# Nanobody variants against a Lactobacillaceae universal stress protein

The target is a universal stress protein from Lactobacillaceae, possibly a single domain of it.

Target sequence: MSFTPKHILVPTDGSENAKLALTTAIEIAKTSGADIALLQVVAPVYTTTEPLMQDMPSQMMEQARGYLSRLSKDATASTGFANISTHVIQGAPKPTIAKEFPQEHDIDLIVIGATGTNAFERALLGSTTGYVVRSAAIDVLVVKEPA

Starting nanobody: QVQLQESGGGLVMTGGSLRLSCAVSGRTSDRIVIAWFRQAPGKEREFVSGMLVIFDLPYSADSVKDRFTISRDKTKNTVYLQMNSLKPEDTAVYYCAAVQLPRLYLSSDPEDFSYWGQGTQVTVSS

Here is the predicted structure of the unmutated complex.
């Protein structure tokens, strides 16, 4: 008796653990036949009146698209798995990852990297990963480098 | 209740191979991690390799990931640890352990594991 994911979400947020989360999701997807949605959420800039910030959302979105394209291509080259879509969304990271994107794209598993030096349950407070674990209605697999 | 029984330990020369078995019995869900830990004399138990059963997802300590492979036989409800290129540093008692997870994460902390086997000795001689 096993859960067979069909649509896996890997949120990246540019973290170093994004590669581990994607590699783990690929291992699962190779067995289950799932597709993978690779997602970066670009938060709006709220804190400044400086003129350069009017172009910042477009530049950040373009940087994120480049990053996800590279990450996807490198993962396909190393694993042979190609069923990866990339998504860059402007919005609030926590509710987008935990609720909005999964609902819109029928995500049934989130694979997300742990952040910080203490990646166990106590260390997840206040992070995006911690919010997703507490708030998502679907299964969340948290990955961290073994010690 | 989950019961774990290890087998397959023994004496082997450096560079040799062994395959450990962990027979899993009792009532389990597939939301379970089965893992191998080892304890050398005078040292604490350390994580070796584990499997999140629901996805047949293996994960291993960096020190062994290139030499040890964990696998499962679903029909026998048995988890195996294939140990290749053994070194004297691998000498230890090897324990099979299990935990049923309220949420999915890959644990390598012995304190997270609720069920333990009796252990099997692996001795690697030069």
């Amino acid at each position: 008796m096993s859960f067979t994911p069909k649509h896996i979400l890997v949120p990246t947020d540019g973290s170093e653990n994004a590669k581990l989360a994607l590699t783990t999701a690929i291992e699962i997807a190779k067995t289950s036949g799932a597709d993978i949605a690779l997602l970066q959420v670009v938060a709006p800039v709220y804190t400044t009146t400086e003129p350069l910030m009017q172009d910042m959302p477009s530049q950040m979105m373009e940087q994120a698209r480049g990053y996800l394209s590279r990450l996807s291509k490198d993962a396909t080259a190393s694993t042979g798995f190609a069923n990866i879509s990339t998504h860059v969304i402007q919005g609030a990271p926590k509710p987008t990852i935990a609720k909005e994107f999964p609902q819109e794209h029928d995500i049934d598993l989130i694979v997300i990297g742990a952040t910080g030096t203490n990646a166990f349950e106590r260390a997840l407070l206040g992070s995006t990963t911690g919010y997703v674990v507490r708030s998502a209605a679907i299964d969340v697999l948290v990955v961290k480098e073994p010690a | 209740q989950v019961q774990l029984q290890e087998s397959g330990g023994g004496l082997v020369m450096t560079g040799g191979s062994l395959r450990l078995s962990c027979a899993v019995s009792g009532r389990t869900s597939d939301r379970i991690v089965i893992a191998w830990f080892r304890q050398a004399p005078g040292k604490e138990r350390e994580f070796v390799s584990g499997m999140l059963v629901i996805f047949d997802l293996p994960y291993s300590a960096d020190s062994v990931k290139d030499r040890f492979t964990i696998s499962r036989d679903k029909t026998k409800n048995t988890v195996y640890l294939q140990m290749n290129s053994l070194k004297p540093e691998d000498t230890a008692v090897y324990y099979c352990a299990a935990v049923q997870l309220p949420r999915l994460y890959l644990s390598s902390d012995p304190e997270d594991f609720s069920y333990w086997g009796q252990g099997t000795q692996v001795t690697v001689s030069s």

The site centres on the target's C-terminal strand, V140 to K144. Around it lie the N-terminal loop with F3, the helix bearing I28, and the region near F120. Numbering is sequential along each chain, not by an antibody scheme.

All structures and outcomes here are predicted, and none comes from a binding measurement. Each variant is compared with the parent sequence, the best design up to that point.

## Y105P

Y105P, in the binder's CDR3, ranks far worse than the starting sequence. The tyrosine rests against target V142, while the proline variant has no reliable pose. Proline lacks a backbone NH and restricts the chain, so it may distort the loop beside the target strand.

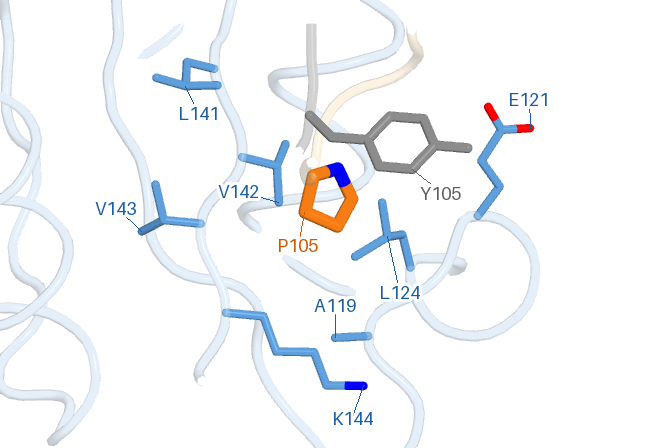
Y105P overlaid on the parent pose near target L141 and V142, with the old side chain gray, the new one orange and target residues blue. These views use one predicted model apiece and draw its polar contacts as dashes; a bond that most other predictions lack is treated as absent in the text.

## Y105G

With Y105G, computed binding goes down. Glycine only grazes target L141 and V142. Lost side-chain packing and a more flexible loop are both plausible costs.

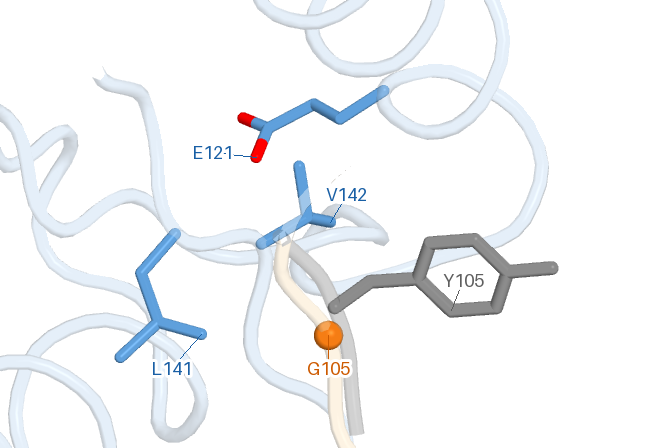
Y105G beside target E121, L141 and V142.

## R31P

The CDR1 change R31P ranks much worse. The arginine forms a salt bridge with target D139, and the variant cannot be placed with confidence. Proline removes the charge and constrains the backbone at once, so either could be responsible.

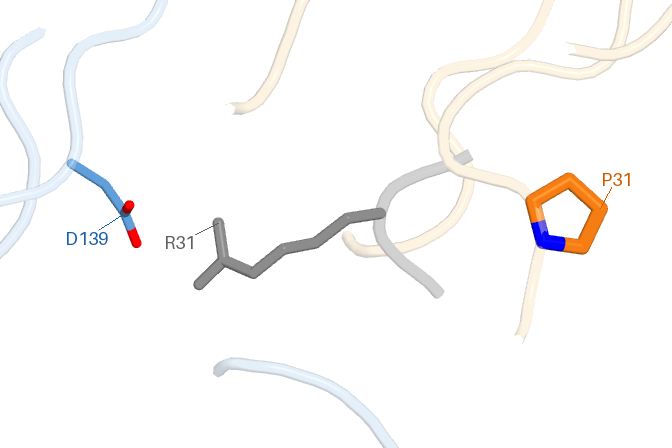
R31P overlaid on the parent pose, with target D139.

## I54V

I54V, in CDR2, leaves the ranking about level and is not kept. Isoleucine lies against target F3, whereas valine just brushes M1, S2 and F3. A slightly smaller branched hydrophobic residue appears adequate here.

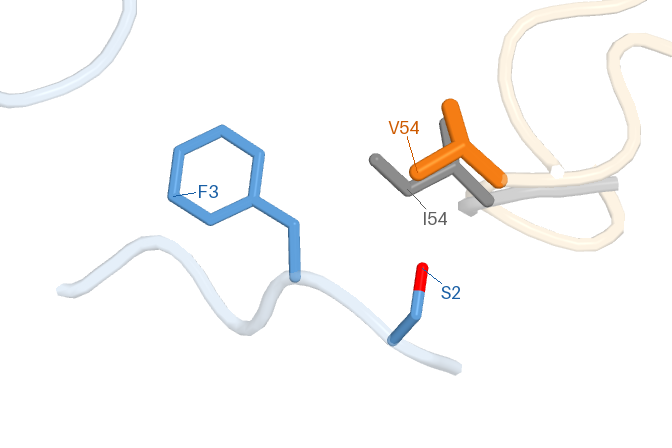
I54V next to target S2 and F3.

## Y105V

Y105V ranks better and becomes the parent sequence. The CDR3 side chain trades contact with target V142 for contact with F120. In this design, binder L104 and L106 make backbone hydrogen bonds along the target strand. Valine favors an extended backbone, which may support that pairing in a way proline and glycine do not.

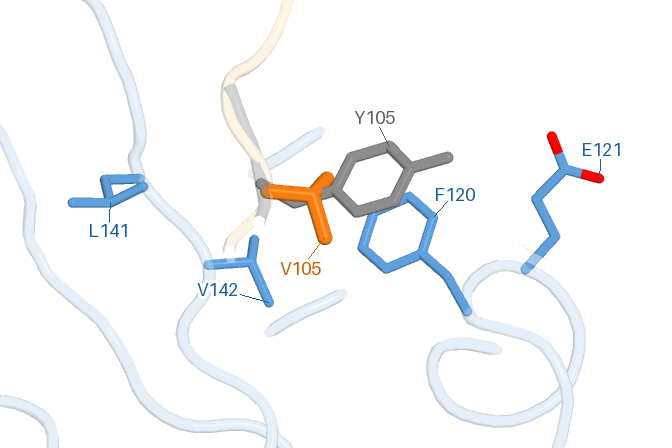
Y105V among target F120, E121, L141 and V142.

## L104G

Computed binding falls steeply with L104G in CDR3. The backbone hydrogen bonds to target V140 and V142 survive, but the leucine's packing against L141 is gone. Strand pairing alone seems insufficient without a side chain to cover this nonpolar surface and steady the loop.

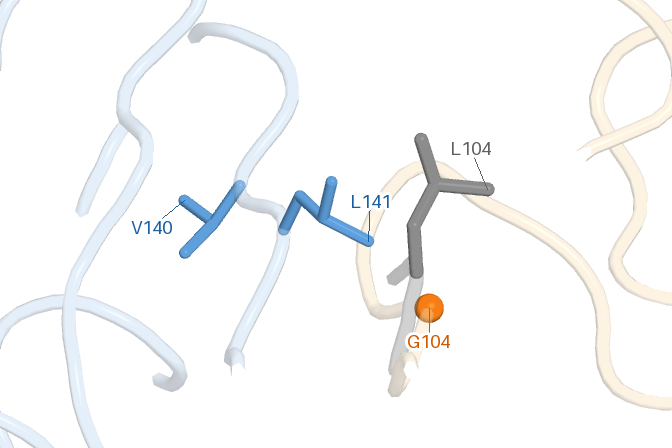
L104G with target V140 and L141.

## L106P

L106P, also in CDR3, ranks far below the parent sequence. Leucine contacts target V143 while its backbone hydrogen-bonds to V142 and K144. The variant yields no dependable pose, probably because proline cannot donate the backbone hydrogen bond that the pairing needs.

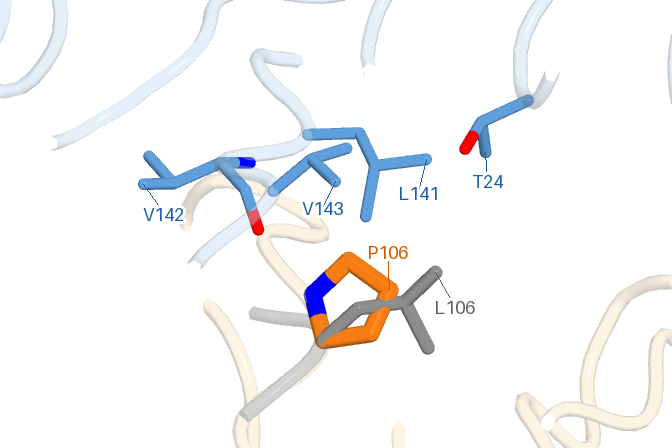
L106P overlaid on the parent pose near target T24, V142 and V143.

## D112E

The CDR3 change D112E ranks about the same, and the parent sequence keeps aspartate. A salt bridge to target K144 gives way to packing against A119 and R122. Elsewhere, binder L57 reaches target T24, and binder D62 comes near the like-charged target E145. These gains and losses may cancel.

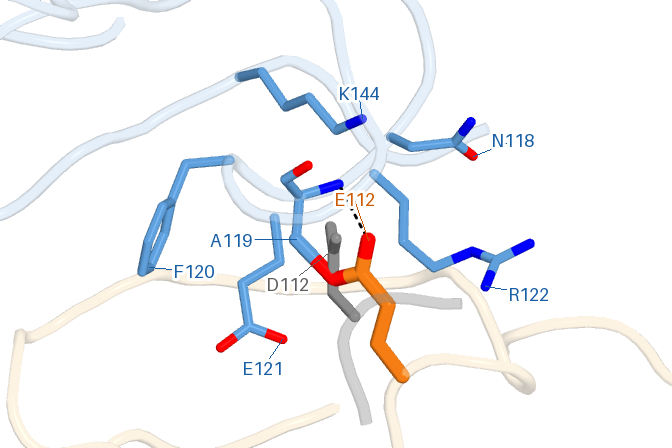
D112E with target A119, R122 and K144.

## L57N

L57N in CDR2 lowers computed binding. Leucine sits against E27 and I28 on the target helix, which asparagine hardly contacts. The two side chains are similar in size, so the polar amide is probably a poorer match for this patch.

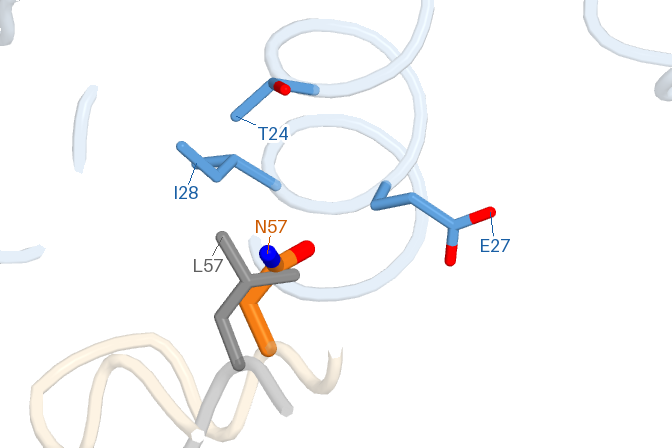
L57N beside target T24, E27 and I28.

## L104E

L104E ranks far worse. The parent's leucine covers target L141 and pairs its backbone with V140 and V142, but the glutamate variant has no trustworthy pose. Burying a charge there is likely costly, and together with L104G this suggests a need for a hydrophobic side chain.

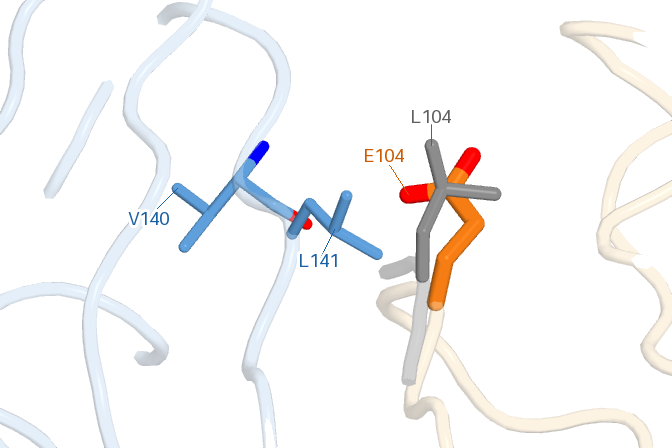
L104E near target V140 and L141.

## I54N

With I54N, computed binding goes down sharply. Asparagine still lies against target F3, as isoleucine does, and adds a hydrogen bond to its backbone, so the contacts do not explain the drop. One possibility is the cost of stripping water from an amide in nonpolar surroundings.

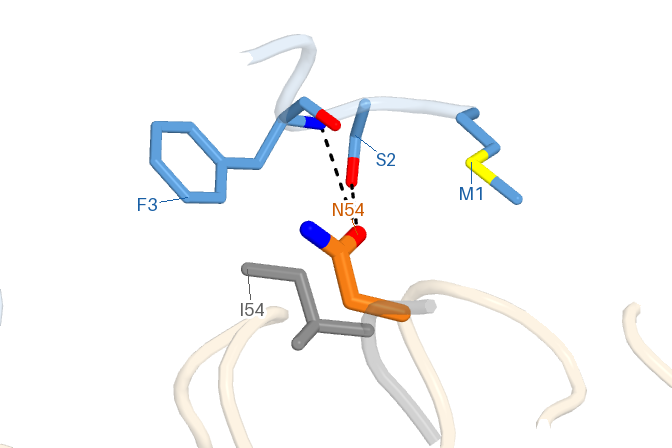
I54N with target M1, S2 and F3.

## I54S

I54S ranks worse than the parent sequence. Packing against target F3 dwindles to a light touch on S2 and F3, the pose shifts, and binder S107 meets target K144. Since valine is tolerated and both polar residues lose ground, hydrophobic character seems to matter more than exact size at binder position 54.

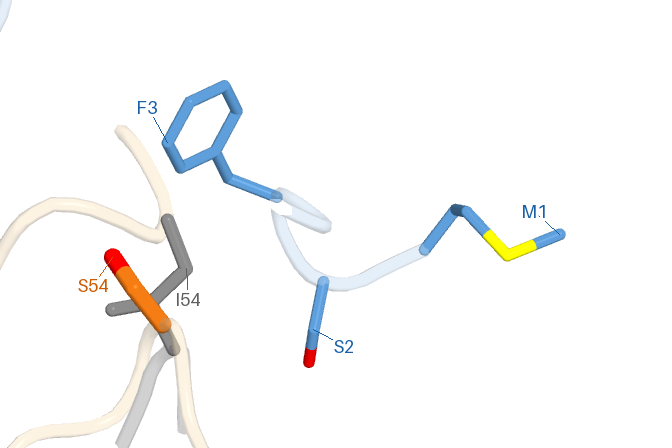
I54S beside target M1, S2 and F3.

## S108T

Computed binding goes up with S108T in CDR3, and the change joins Y105V in the parent sequence. Serine contacts target P146 and hydrogen-bonds to the A147 backbone, while threonine only skims P146. That local loss does not account for the gain, which may come from elsewhere: binder D30 now hydrogen-bonds to target S2, binder F55 reaches target M1, and binder S107 rests on target K144.

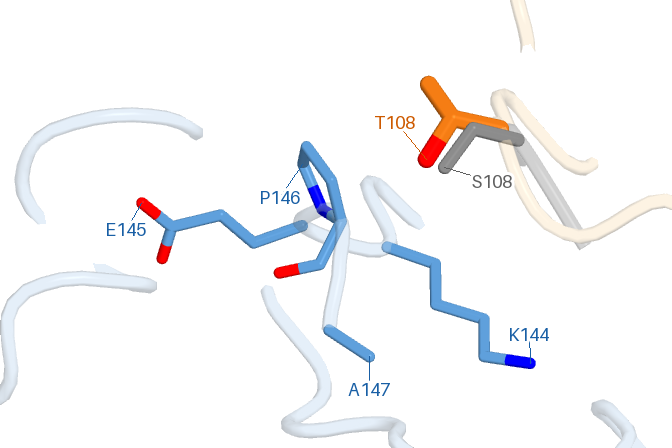
S108T near target K144, P146 and A147.

## F55M

The CDR2 change F55M ranks much worse. Phenylalanine sits in a hydrophobic cluster of target M1, F3, P5, I28 and L109, and methionine gives up M1 and P5. Binder D30 and D112 also lose their respective hydrogen bond to target S2 and packing on F120, although binder L106 gains target L141. The broad aromatic ring probably fills this space better than a flexible chain.

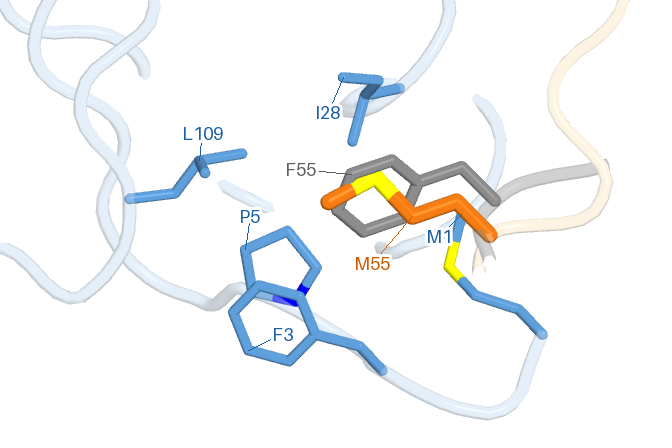
F55M among target M1, F3, P5, I28 and L109.

## D112K

D112K brings computed binding down. Aspartate forms a salt bridge with target K144, touches F120 and hydrogen-bonds to its backbone, while lysine holds no lasting contact. The pose shifts, exchanging several contacts in CDR2 and CDR3. Given that glutamate is tolerated, the reversal of charge near target K144 is a likely cause.

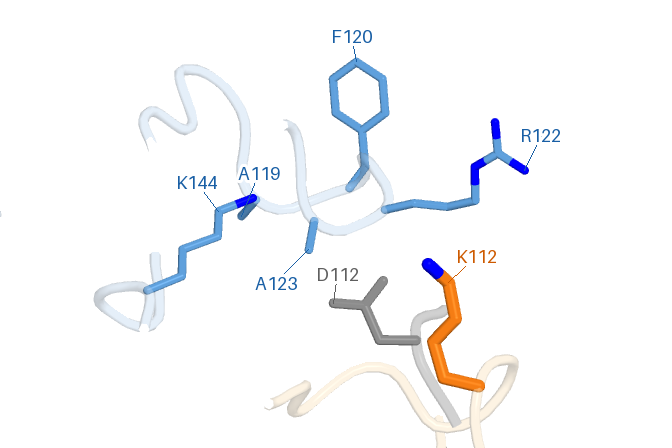
D112K with target F120, R122 and K144.

## L106R

L106R ranks better and is carried forward with Y105V+S108T. Arginine preserves the backbone bonds to target V142 and K144 and the contact with V143, and extends to L20 and T24 on the helix. Binder R103 also gains contact with target V140. No salt bridge appears for R106, so the benefit seems to come from its reach.

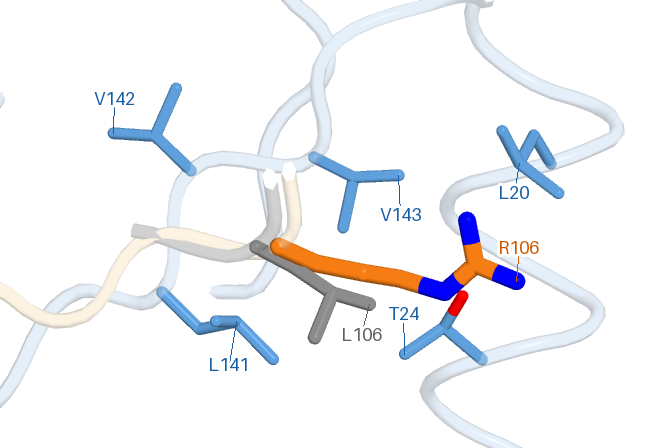
L106R beside target L20, T24 and V143.

## R106Y

Against this new parent sequence, R106Y ranks far worse. Tyrosine retains the backbone bonds and the contacts with target T24 and V143, but misses L20. A rigid ring may fit less well than a flexible chain, though the lost contact hardly explains so large a drop.

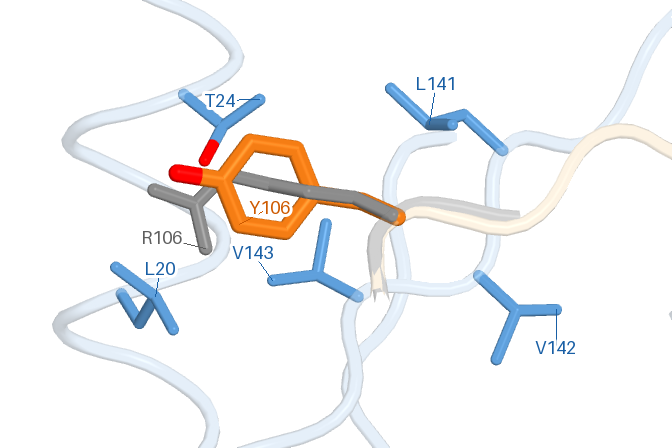
R106Y beside target L20, T24 and V143.

## S107R

Computed binding drops heavily with S107R in CDR3. Serine lies against target K144, whereas arginine finds no stable partner. Binder L101, R103 and R106 lose target F120, V140 and L20 respectively, while binder L104 gains target D139. A bulky positive side chain beside the target lysine may unsettle the loop.

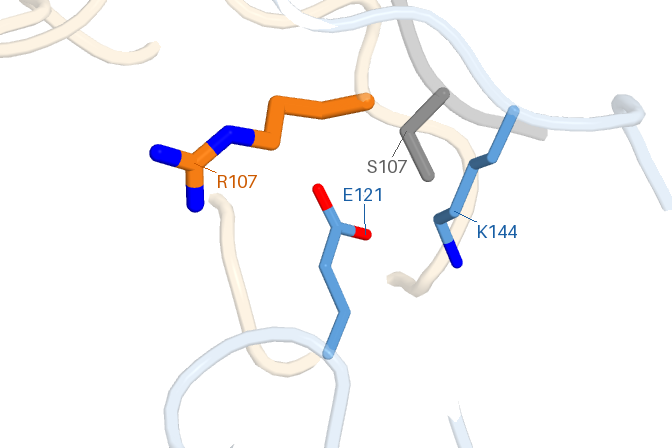
S107R with target E121 and K144.

## Y105V+L106R+S108T

The best design overall is Y105V+L106R+S108T. It ranks far better than the start, and its interface is predicted with confidence.

Final sequence: QVQLQESGGGLVMTGGSLRLSCAVSGRTSDRIVIAWFRQAPGKEREFVSGMLVIFDLPYSADSVKDRFTISRDKTKNTVYLQMNSLKPEDTAVYYCAAVQLPRLVRSTDPEDFSYWGQGTQVTVSS

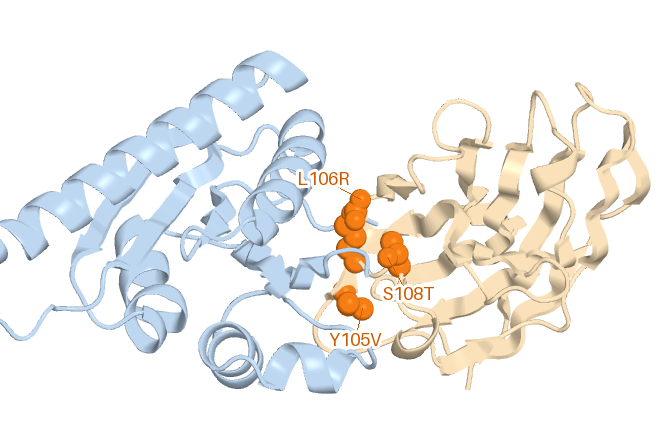
The final complex, with the target pale blue, the binder pale orange and the changed side chains as orange spheres.

## What the target wants from a binder

The predictions favor a CDR3 that pairs with the target's V140 to K144 strand through the backbone of binder positions 104 and 106. They prefer hydrophobic leucine at 104 over target L141, valine at 105 against target F120, and long, flexible arginine at 106 reaching the helix. Small serine is preferred to arginine at 107, and threonine to serine at 108.

In CDR2, they favor a nonpolar face: an aromatic ring at 55 in the target's hydrophobic cluster, isoleucine or valine at 54, and leucine at 57. Complementary charges complete the modelled interface, with binder R31 opposite target D139, and binder D109 and D112 at target K144.

The changes predicted to be worth avoiding are proline at binder 31, 105 or 106, glycine at 104 or 105, glutamate at 104, polar residues at 54 or 57, methionine at 55, tyrosine at 106, and positive charge at 107 or 112.